# Nanobody vs a bacterial nucleotidyltransferase: which swaps suit a greasy helix edged with acid?

The surface this binder covers is one face of a helix plus a residue from the adjoining loop. Its middle is greasy, and acidic side chains sit around it. A good partner therefore needs nonpolar side chains for the center and positive charge for the edge.

The target is a nucleotidyltransferase family protein from bacteria, and the binder is a nanobody. Everything below, shapes and outcomes alike, comes from computer-predicted complexes judged at their interface, not from experiments. Both chains are numbered sequentially, so the nanobody numbers don't follow an antibody scheme.

Target: MNPAECIREHMPELRDEYLVSKIGIFGSYARGEANNASDVDVLVEFSRPVDLFHFISLQERLAEILGRKVDLATPRALKPLIKDQILREVLYL

Starting binder: QVQLVESGGGSVQAGGSLRLSCAASGSISSFDVMGWYRQAPGKQRELVAAILRDGGLYYADFVKGRFTISRDNAKNTVYLQMNSLKPEDTAVYYCKALVRDSGRRPRIENYWGQGTQVTVSS

Modelled complex:
């Protein structure tokens, strides 16, 4: 099952328990360049401010759901030089 | 199961120091993050400092270099050295750990300690 479908299946939990308001996939999976060893790049926005523990908990829960390492980011944390590229390629779910 | 036990709290005059300890015990595969929260009366619990598995460190802005978090992996213990204490640091301090279960299908679990009181007199 591809990462997008796995995440969609868990959207109620992500929204209700992890405060996710917007979530998408970017990087190699969004570009169709991923293999079975690729990390999954995930872009997330929250319905209210969260702290480091919450952020890491979500990252690890997504890794559990997807069965592979997840690199979680927020738009605010993206470096300006790559932010435009990521926002153009992101596949929001 | 994982149990977190804090110690080292107490009363101190402004400008003084305290060292908090949090010892973790139980069935632990690894810690993704360990850290300290605090809660003053009538306020929300807030993150003070954290240390990640890879050694990365986080400090809240209000710490301003006064506190140092460290970890002794051999003892499964995290410490918070608190220097230059101010009356506004008065709170219950809670240890928190994000732990990977050592079971057949590892799961991420959050654990809290019971809290230790820190009181800073002016």
């Amino acid at each position: 099952m591809n990462p997008a479908e796995c995440i969609r299946e868990h959207m109620p939990e992500l929204r209700d328990e992890y405060l996710v308001s917007k979530i998408g996939i970017f990087g190699s999976y969004a570009r169709g360049e991923a293999n079975n060893a690729s990390d999954v790049d995930v872009l997330v926005e929250f319905s209210r401010p969260v702290d480091l523990f919450h952020f890491i908990s979500l990252q690890e829960r997504l890794a559990e759901i997807l069965g592979r390492k997840v690199d979680l980011a927020t738009p605010r944390a993206l470096k300006p030089l790559i932010k435009d590229q990521i926002l153009r390629e992101v596949l929001y779910l | 199961q994982v149990q977190l036990v804090e110690s080292g709290g107490g009363s101190v005059q402004a400008g003084g120091s305290l060292r908090l300890s949090c010892a973790a015990s139980g069935s632990i595969s690894s810690f993704d993050v360990m850290g300290w929260y605090r809660q003053a009366p009538g306020k929300q619990r807030e993150l003070v400092a954290a240390i990640l598995r890879d050694g990365g460190l986080y400090y809240a802005d209000f710490v301003k270099g006064r506190f140092t978090i460290s970890r002794d992996n051999a003892k499964n213990t995290v410490y918070l050295q608190m220097n230059s204490l101010k009356p506004e640091d008065t709170a219950v301090y809670y240890c928190k750990a994000l732990v990977r279960d050592s079971g057949r299908r590892p799961r991420i679990e959050n654990y809290w300690g019971q809290g230790t009181q820190v009181t800073v007199s002016s």

On the target, L52, F53 and I56 form the greasy center, with S57 beside them. E60 and E64 supply negative charge, R61 is positive, and D51 sits in the loop. In the starting binder, V33 (CDR1) and K96 and L98 (CDR3) cover the center, helped by L47 and Y58. Y37 hydrogen-bonds to D51, and R100 (CDR3) forms a salt bridge with E60. One oddity is D32 in CDR1, an acid sitting against the acidic E60.

## D32K, V33P, L52F

Two swaps fall in CDR1 and one in CDR2. D32 touches E60 despite the matching charge, V33 packs against target F53 and I56, and the binder's own L52 only grazes target L52 and I56.

This variant is a much poorer predicted binder, so the start remains the incumbent. The model finds no reliable placement for it, which leaves no new contacts to read. Lysine should suit E60 by charge, so the trouble may lie with the rigid proline or the bulkier phenylalanine, but nothing here separates them.

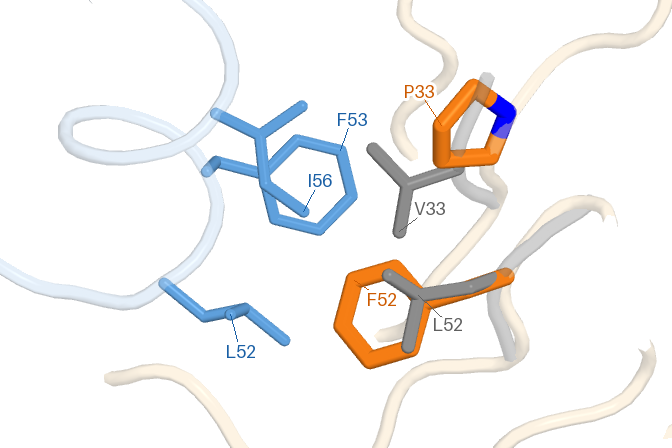
Close-up of V33P and L52F, with the variant laid onto the earlier design's pose: old side chains gray, new ones orange, and target L52, F53 and I56 blue. In every panel, a dashed line is a polar contact in that particular model; the text goes by what most predictions agree on, which may be fewer bonds.

## D32E, V33L

The same two CDR1 positions change again, more gently: D32 keeps its negative charge but gains length, and V33 becomes a larger greasy residue. Before the swaps, they touch E60 and the F53/I56 pair, respectively.

The pair is computed to be favorable, and the variant becomes the incumbent. L33 now reaches target L52 as well as F53 and I56, while E32 still places like charge near E60. The backbone of I108 also gains a hydrogen bond to E64. Extra greasy contact from leucine is a plausible reason, though the swaps aren't tested apart.

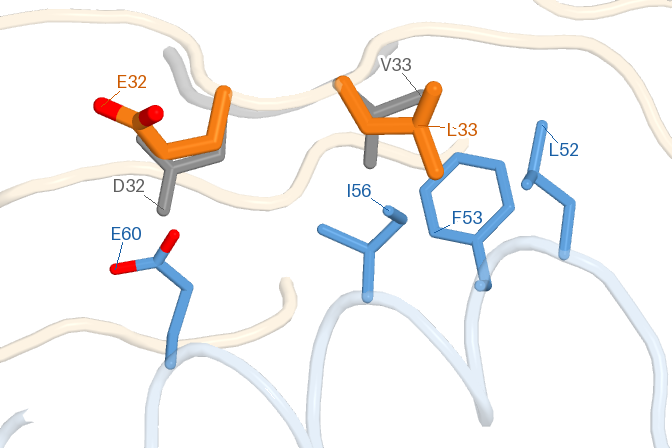
Close-up of D32E and V33L, with target L52, F53, I56 and E60 drawn.

## F31I, N110H

F31, in CDR1, has no steady contact with the target. N110, late in CDR3, hydrogen-bonds to S57.

Predicted affinity rises, and both swaps are carried forward. Yet the contacts look the same: I31 still touches nothing steadily, and H110 keeps the hydrogen bond to S57. They don't explain the gain.

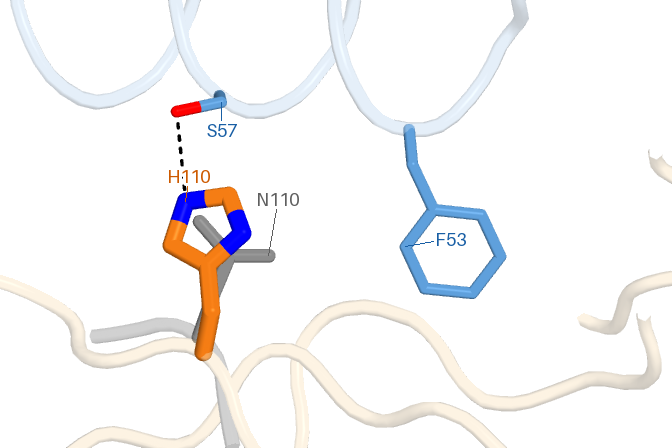
Close-up of N110H, with target F53 and S57 drawn.

## G35I, L98Y

G35 lies at the end of CDR1 and barely meets F53. L98 in CDR3 is a central greasy contact, packing on F53, I56 and S57.

Together these swaps are predicted to weaken binding by a wide margin, and the incumbent stays. The binder settles in a different pose, where I35 does pack on F53 but Y98 keeps only I56. Perhaps the added bulk doesn't fit the original arrangement; which swap matters more is unclear.

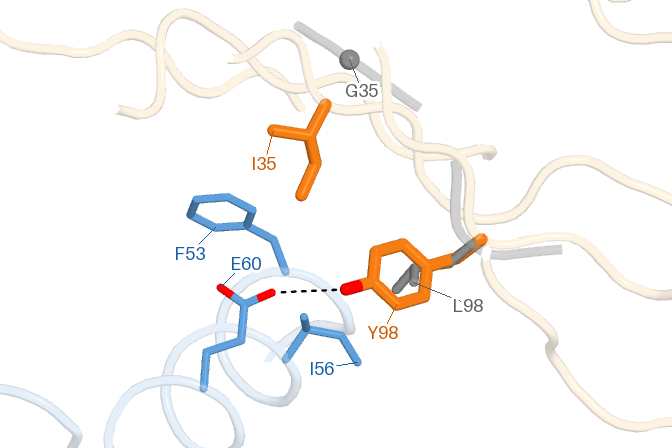
Close-up of G35I and L98Y, with the old binder laid onto the new pose and target F53, I56 and E60 drawn.

## E32F, L33A, P106H

At position 32, an acid beside E60 gives way to an uncharged aromatic. At position 33, the leucine that packs on target L52, F53 and I56 shrinks to alanine. P106 in CDR3, which only brushes E64, becomes histidine.

This is a better predicted binder, and all three swaps join the incumbent. F32 packs on E60 without the like charge, while A33 keeps only F53. H106 still only brushes E64. Elsewhere, A50 now packs on F53, I108 reaches R61, and R53 forms a salt bridge with E60; R100 gives up its own bridge to E60, and H110 its hydrogen bond to S57. Removing the negative charge beside E60 probably helps, but the three swaps share the credit.

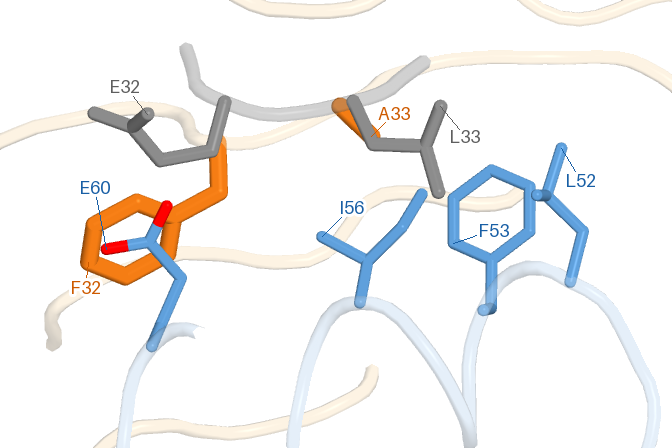
Close-up of E32F and L33A, with target L52, F53, I56 and E60 drawn.

## R53N, L98F, R100K

In the incumbent, two arginines hold two acids: R53 (CDR2) pairs with E60 and R100 (CDR3) with E64. L98 packs on F53, I56 and S57. This variant changes all three.

Predicted affinity falls steeply, and the incumbent stands. No trustworthy pose emerges, so the new contacts can't be read. Asparagine has no charge to offer E60, which fits the drop, although the other two swaps may contribute.

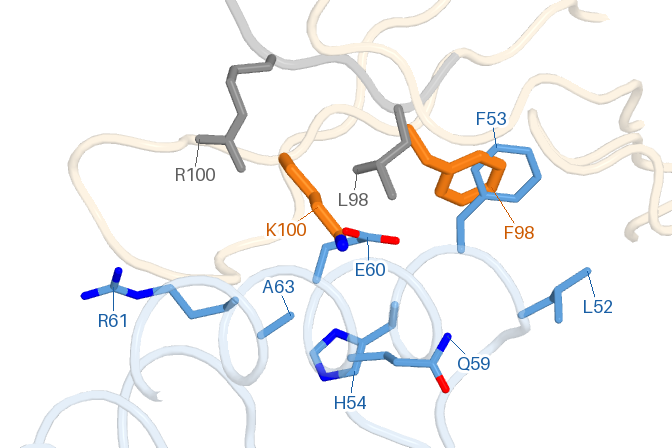
Close-up of L98F and R100K, with the variant laid onto the earlier design's pose and target residues including F53, E60 and R61 drawn.

## F32G, R100N

F32 packs on E60, and R100 holds E64 through a salt bridge. The swaps remove the aromatic ring from one and the charge from the other.

The variant is computed to be unfavorable, so neither swap is kept. G32 and N100 only graze the acids their predecessors held. I108 picks up S57, but H110 loses F53. Lost bulk and lost charge both fit the result.

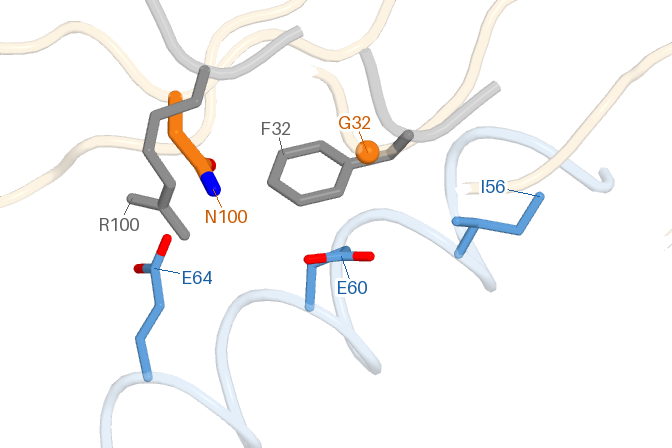
Close-up of F32G and R100N, with target I56, E60 and E64 drawn.

## G35K, H110Q

G35 again barely meets F53. H110, having let go of S57, now packs on F53 instead.

The pair makes a far poorer predicted binder, and the incumbent is unchanged. The model can't place this variant dependably. A long, charged lysine next to greasy F53 is a likely problem, but glutamine also replaces a ring that packs there.

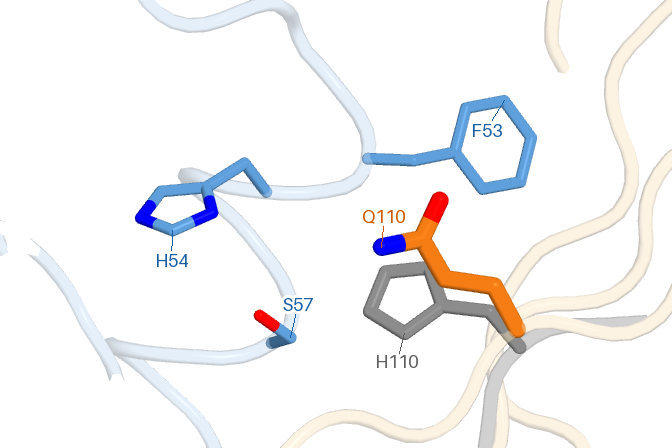
Close-up of H110Q, with the variant laid onto the earlier design's pose and target F53, H54 and S57 drawn.

## F32Y, A50N, I108T

All three binder residues are in contact: F32 with E60, A50 (CDR2) with F53, and I108 (CDR3) with E60 and R61. Each swap adds a polar group.

Binding is predicted to weaken greatly, and nothing is carried forward. Again there is no dependable pose to interpret. Polar asparagine facing F53 is a reasonable suspect, though not an isolated one.

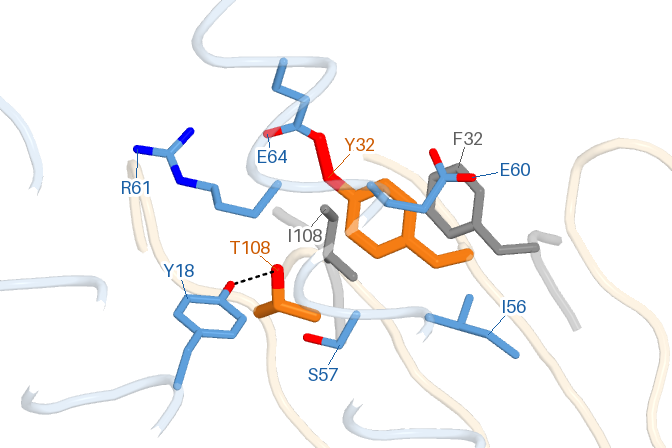
Close-up of F32Y and I108T, with target residues including I56, E60, R61 and E64 drawn.

## M34L, L52V, R100V

M34 (CDR1) barely touches F53, the binder's L52 packs on I56, and R100 bridges to E64. The first two swaps exchange one greasy residue for another; the third discards a charge.

The incumbent survives this one too: the variant is computed to be strongly unfavorable. L34 and V52 keep the contacts of the residues they replace, but V100 has no steady contact. The missing salt bridge is the clearest loss, since valine can't pair with an acid.

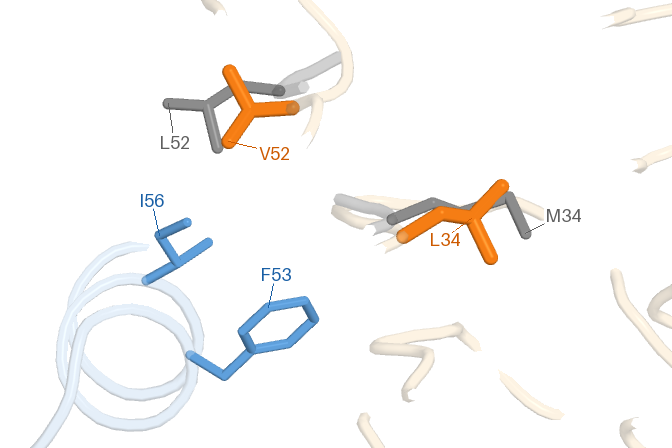
Close-up of M34L and L52V, with target F53 and I56 drawn.

## R53L, K96G

R53 holds E60 by a salt bridge. K96, at the start of CDR3, lies against F53. One swap removes charge, the other an entire side chain.

Predicted affinity drops sharply, and both swaps are discarded. L53 finds no steady partner, G96 barely meets F53, and I108 loses R61. Both lost contacts could matter: leucine is uncharged, and glycine has no side chain to pack.

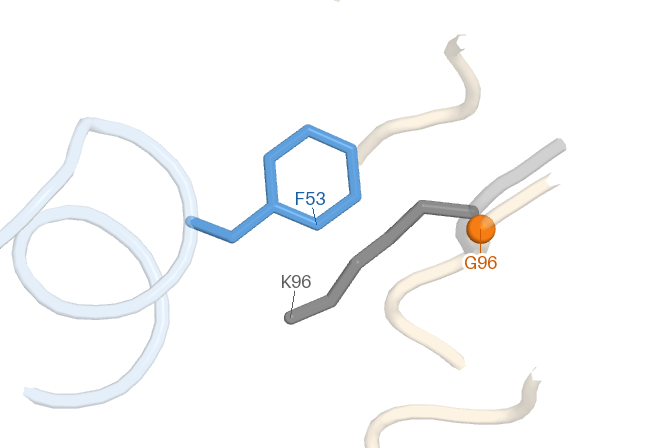
Close-up of K96G, with target F53 drawn.

## G35V, L52T, L98Y

G35 just reaches F53, the binder's L52 packs on I56, and L98 covers F53, I56 and S57. Bulk is added at 35, greasy surface is reduced at 52, and tyrosine returns at 98.

This variant is predicted to bind far more weakly, leaving the incumbent in place. Its pose is too uncertain to read. Threonine and tyrosine are both more polar than leucine, which may suit the greasy center less well.

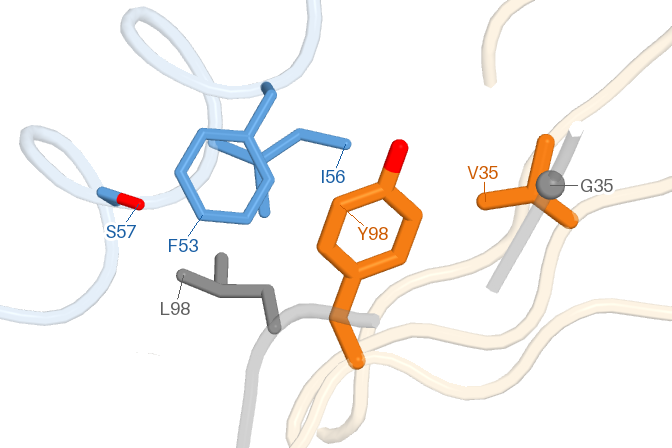
Close-up of G35V and L98Y, with target F53, I56 and S57 drawn.

## K96S, R100K

K96 packs on F53, and R100 pairs with E64. Serine shortens the first, while lysine preserves the positive charge of the second.

Here the variant is a poorer predicted binder, and the incumbent holds. K100 keeps the salt bridge to E64, but S96 hardly touches F53 and I108 loses R61. R107 now bridges to E13 while sitting near the like-charged R61. The shorter side chain at 96 is the likelier cause.

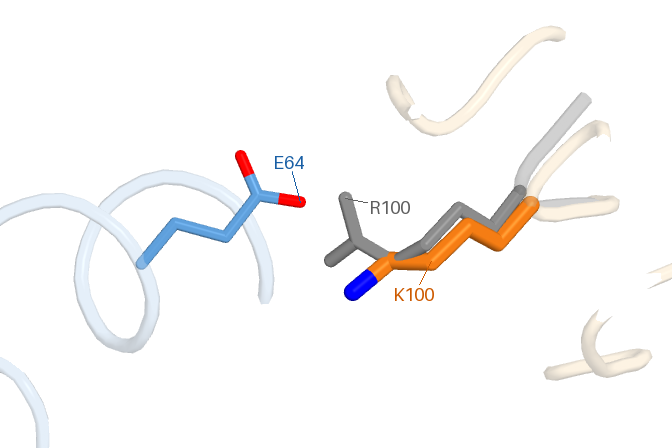
Close-up of R100K, with target E64 drawn.

## F32Y, R53K

F32 packs on E60, which also receives the salt bridge from R53. Both swaps are conservative: one aromatic for another, one positive charge for another.

Even so, predicted affinity falls, and neither swap is retained. Y32 still packs on E60, but K53 makes no steady contact. The lost salt bridge is the probable reason, so positive charge alone seems insufficient at 53.

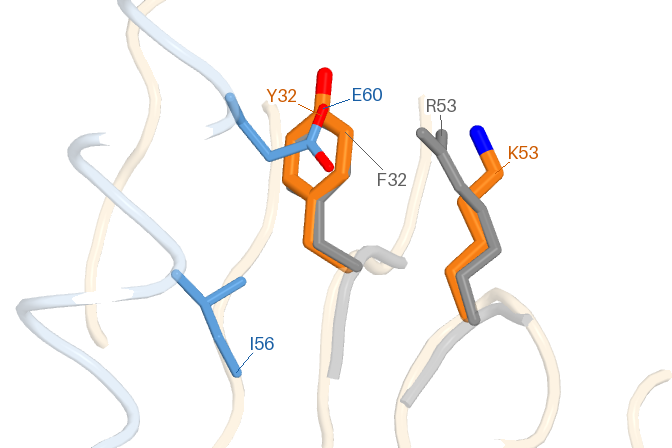
Close-up of F32Y and R53K, with target I56 and E60 drawn.

## I31K, F32D, S102R

I31 and S102 (CDR3) have no steady contact, whereas F32 packs on E60. The swaps put two positive charges at the quiet positions and bring an acid back to 32.

The combination is computed to be highly unfavorable, and the incumbent remains. The pose shifts, and none of the three new residues finds a steady contact. K96 gains a salt bridge with D51, but R53 loses its bridge to E60, L98 loses I56, and I108 loses E60. Repulsion between D32 and E60 may contribute.

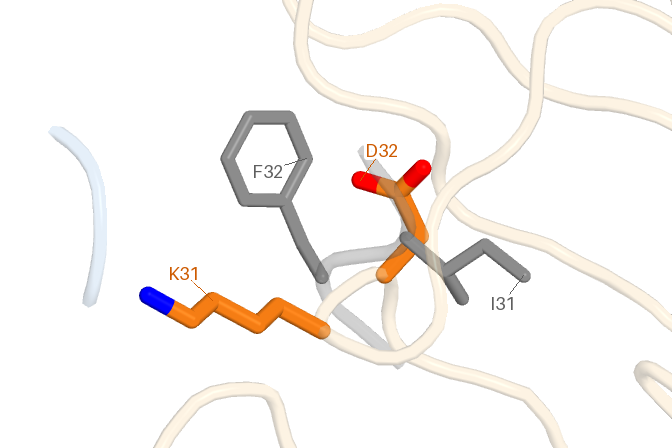
Close-up of I31K and F32D, with the old binder laid onto the new pose and no target residue near enough to be drawn.

## A33Y, H110V

A33 and H110 both pack on F53, from CDR1 and CDR3. The first grows into a large aromatic, and the second trades its ring for a small greasy side chain.

The variant is a far poorer predicted binder, so the incumbent is kept. No reliable pose is found. Crowding by tyrosine at 33 is one possible reason, but the swap at 110 can't be excluded.

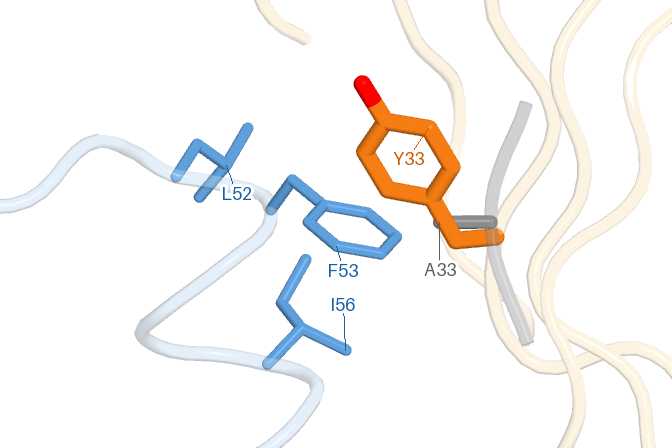
Close-up of A33Y, with target L52, F53 and I56 drawn.

## The best design overall

The best design is the incumbent that came out of E32F, L33A and P106H. Relative to the start it carries F31I, D32F, V33A, P106H and N110H, and it is predicted to bind far more strongly.

Best binder: QVQLVESGGGSVQAGGSLRLSCAASGSISSIFAMGWYRQAPGKQRELVAAILRDGGLYYADFVKGRFTISRDNAKNTVYLQMNSLKPEDTAVYYCKALVRDSGRRHRIEHYWGQGTQVTVSS

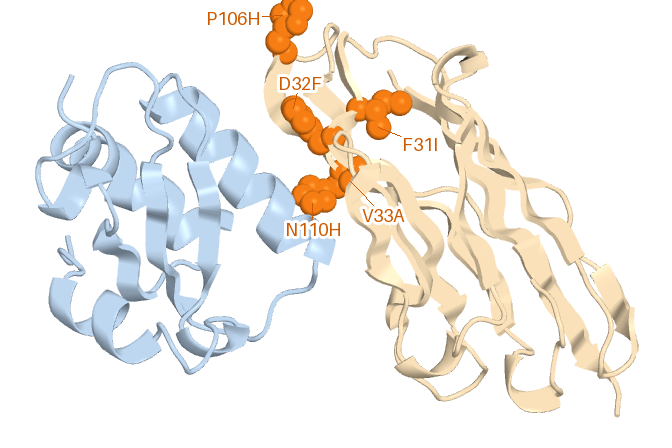
The whole final complex, with the target in pale blue, the binder in pale orange, and side chains that differ from the start as orange spheres.

## What this target wants from a binder

The predictions favor a greasy core over target L52, F53 and I56, built from A33, L47, A50, L52, Y58 and L98 of the binder, with K96 and H110 also packing on F53. Leucine at 98 is the cautious choice, since phenylalanine and tyrosine appear only in much weaker predicted variants, always with other swaps. Position 33 is less strict: valine, leucine and alanine all pack there, while proline and tyrosine appear only where no reliable pose is found.

Around that core, the acids want positive partners. Arginine at 53 holds E60, and asparagine, leucine and even lysine all accompany losses. Position 100 needs a positive charge for E64; lysine keeps that bridge, while asparagine and valine don't. At 32, an uncharged aromatic fits beside E60. Tyrosine still packs there, so its poor showings may belong to its companions.

Avoid shortening K96, because both glycine and serine lose its packing on F53. Be wary of adding bulk at G35, though that swap is never tested alone. Y37, with its hydrogen bond to D51, is never varied, so keeping it is simply prudent.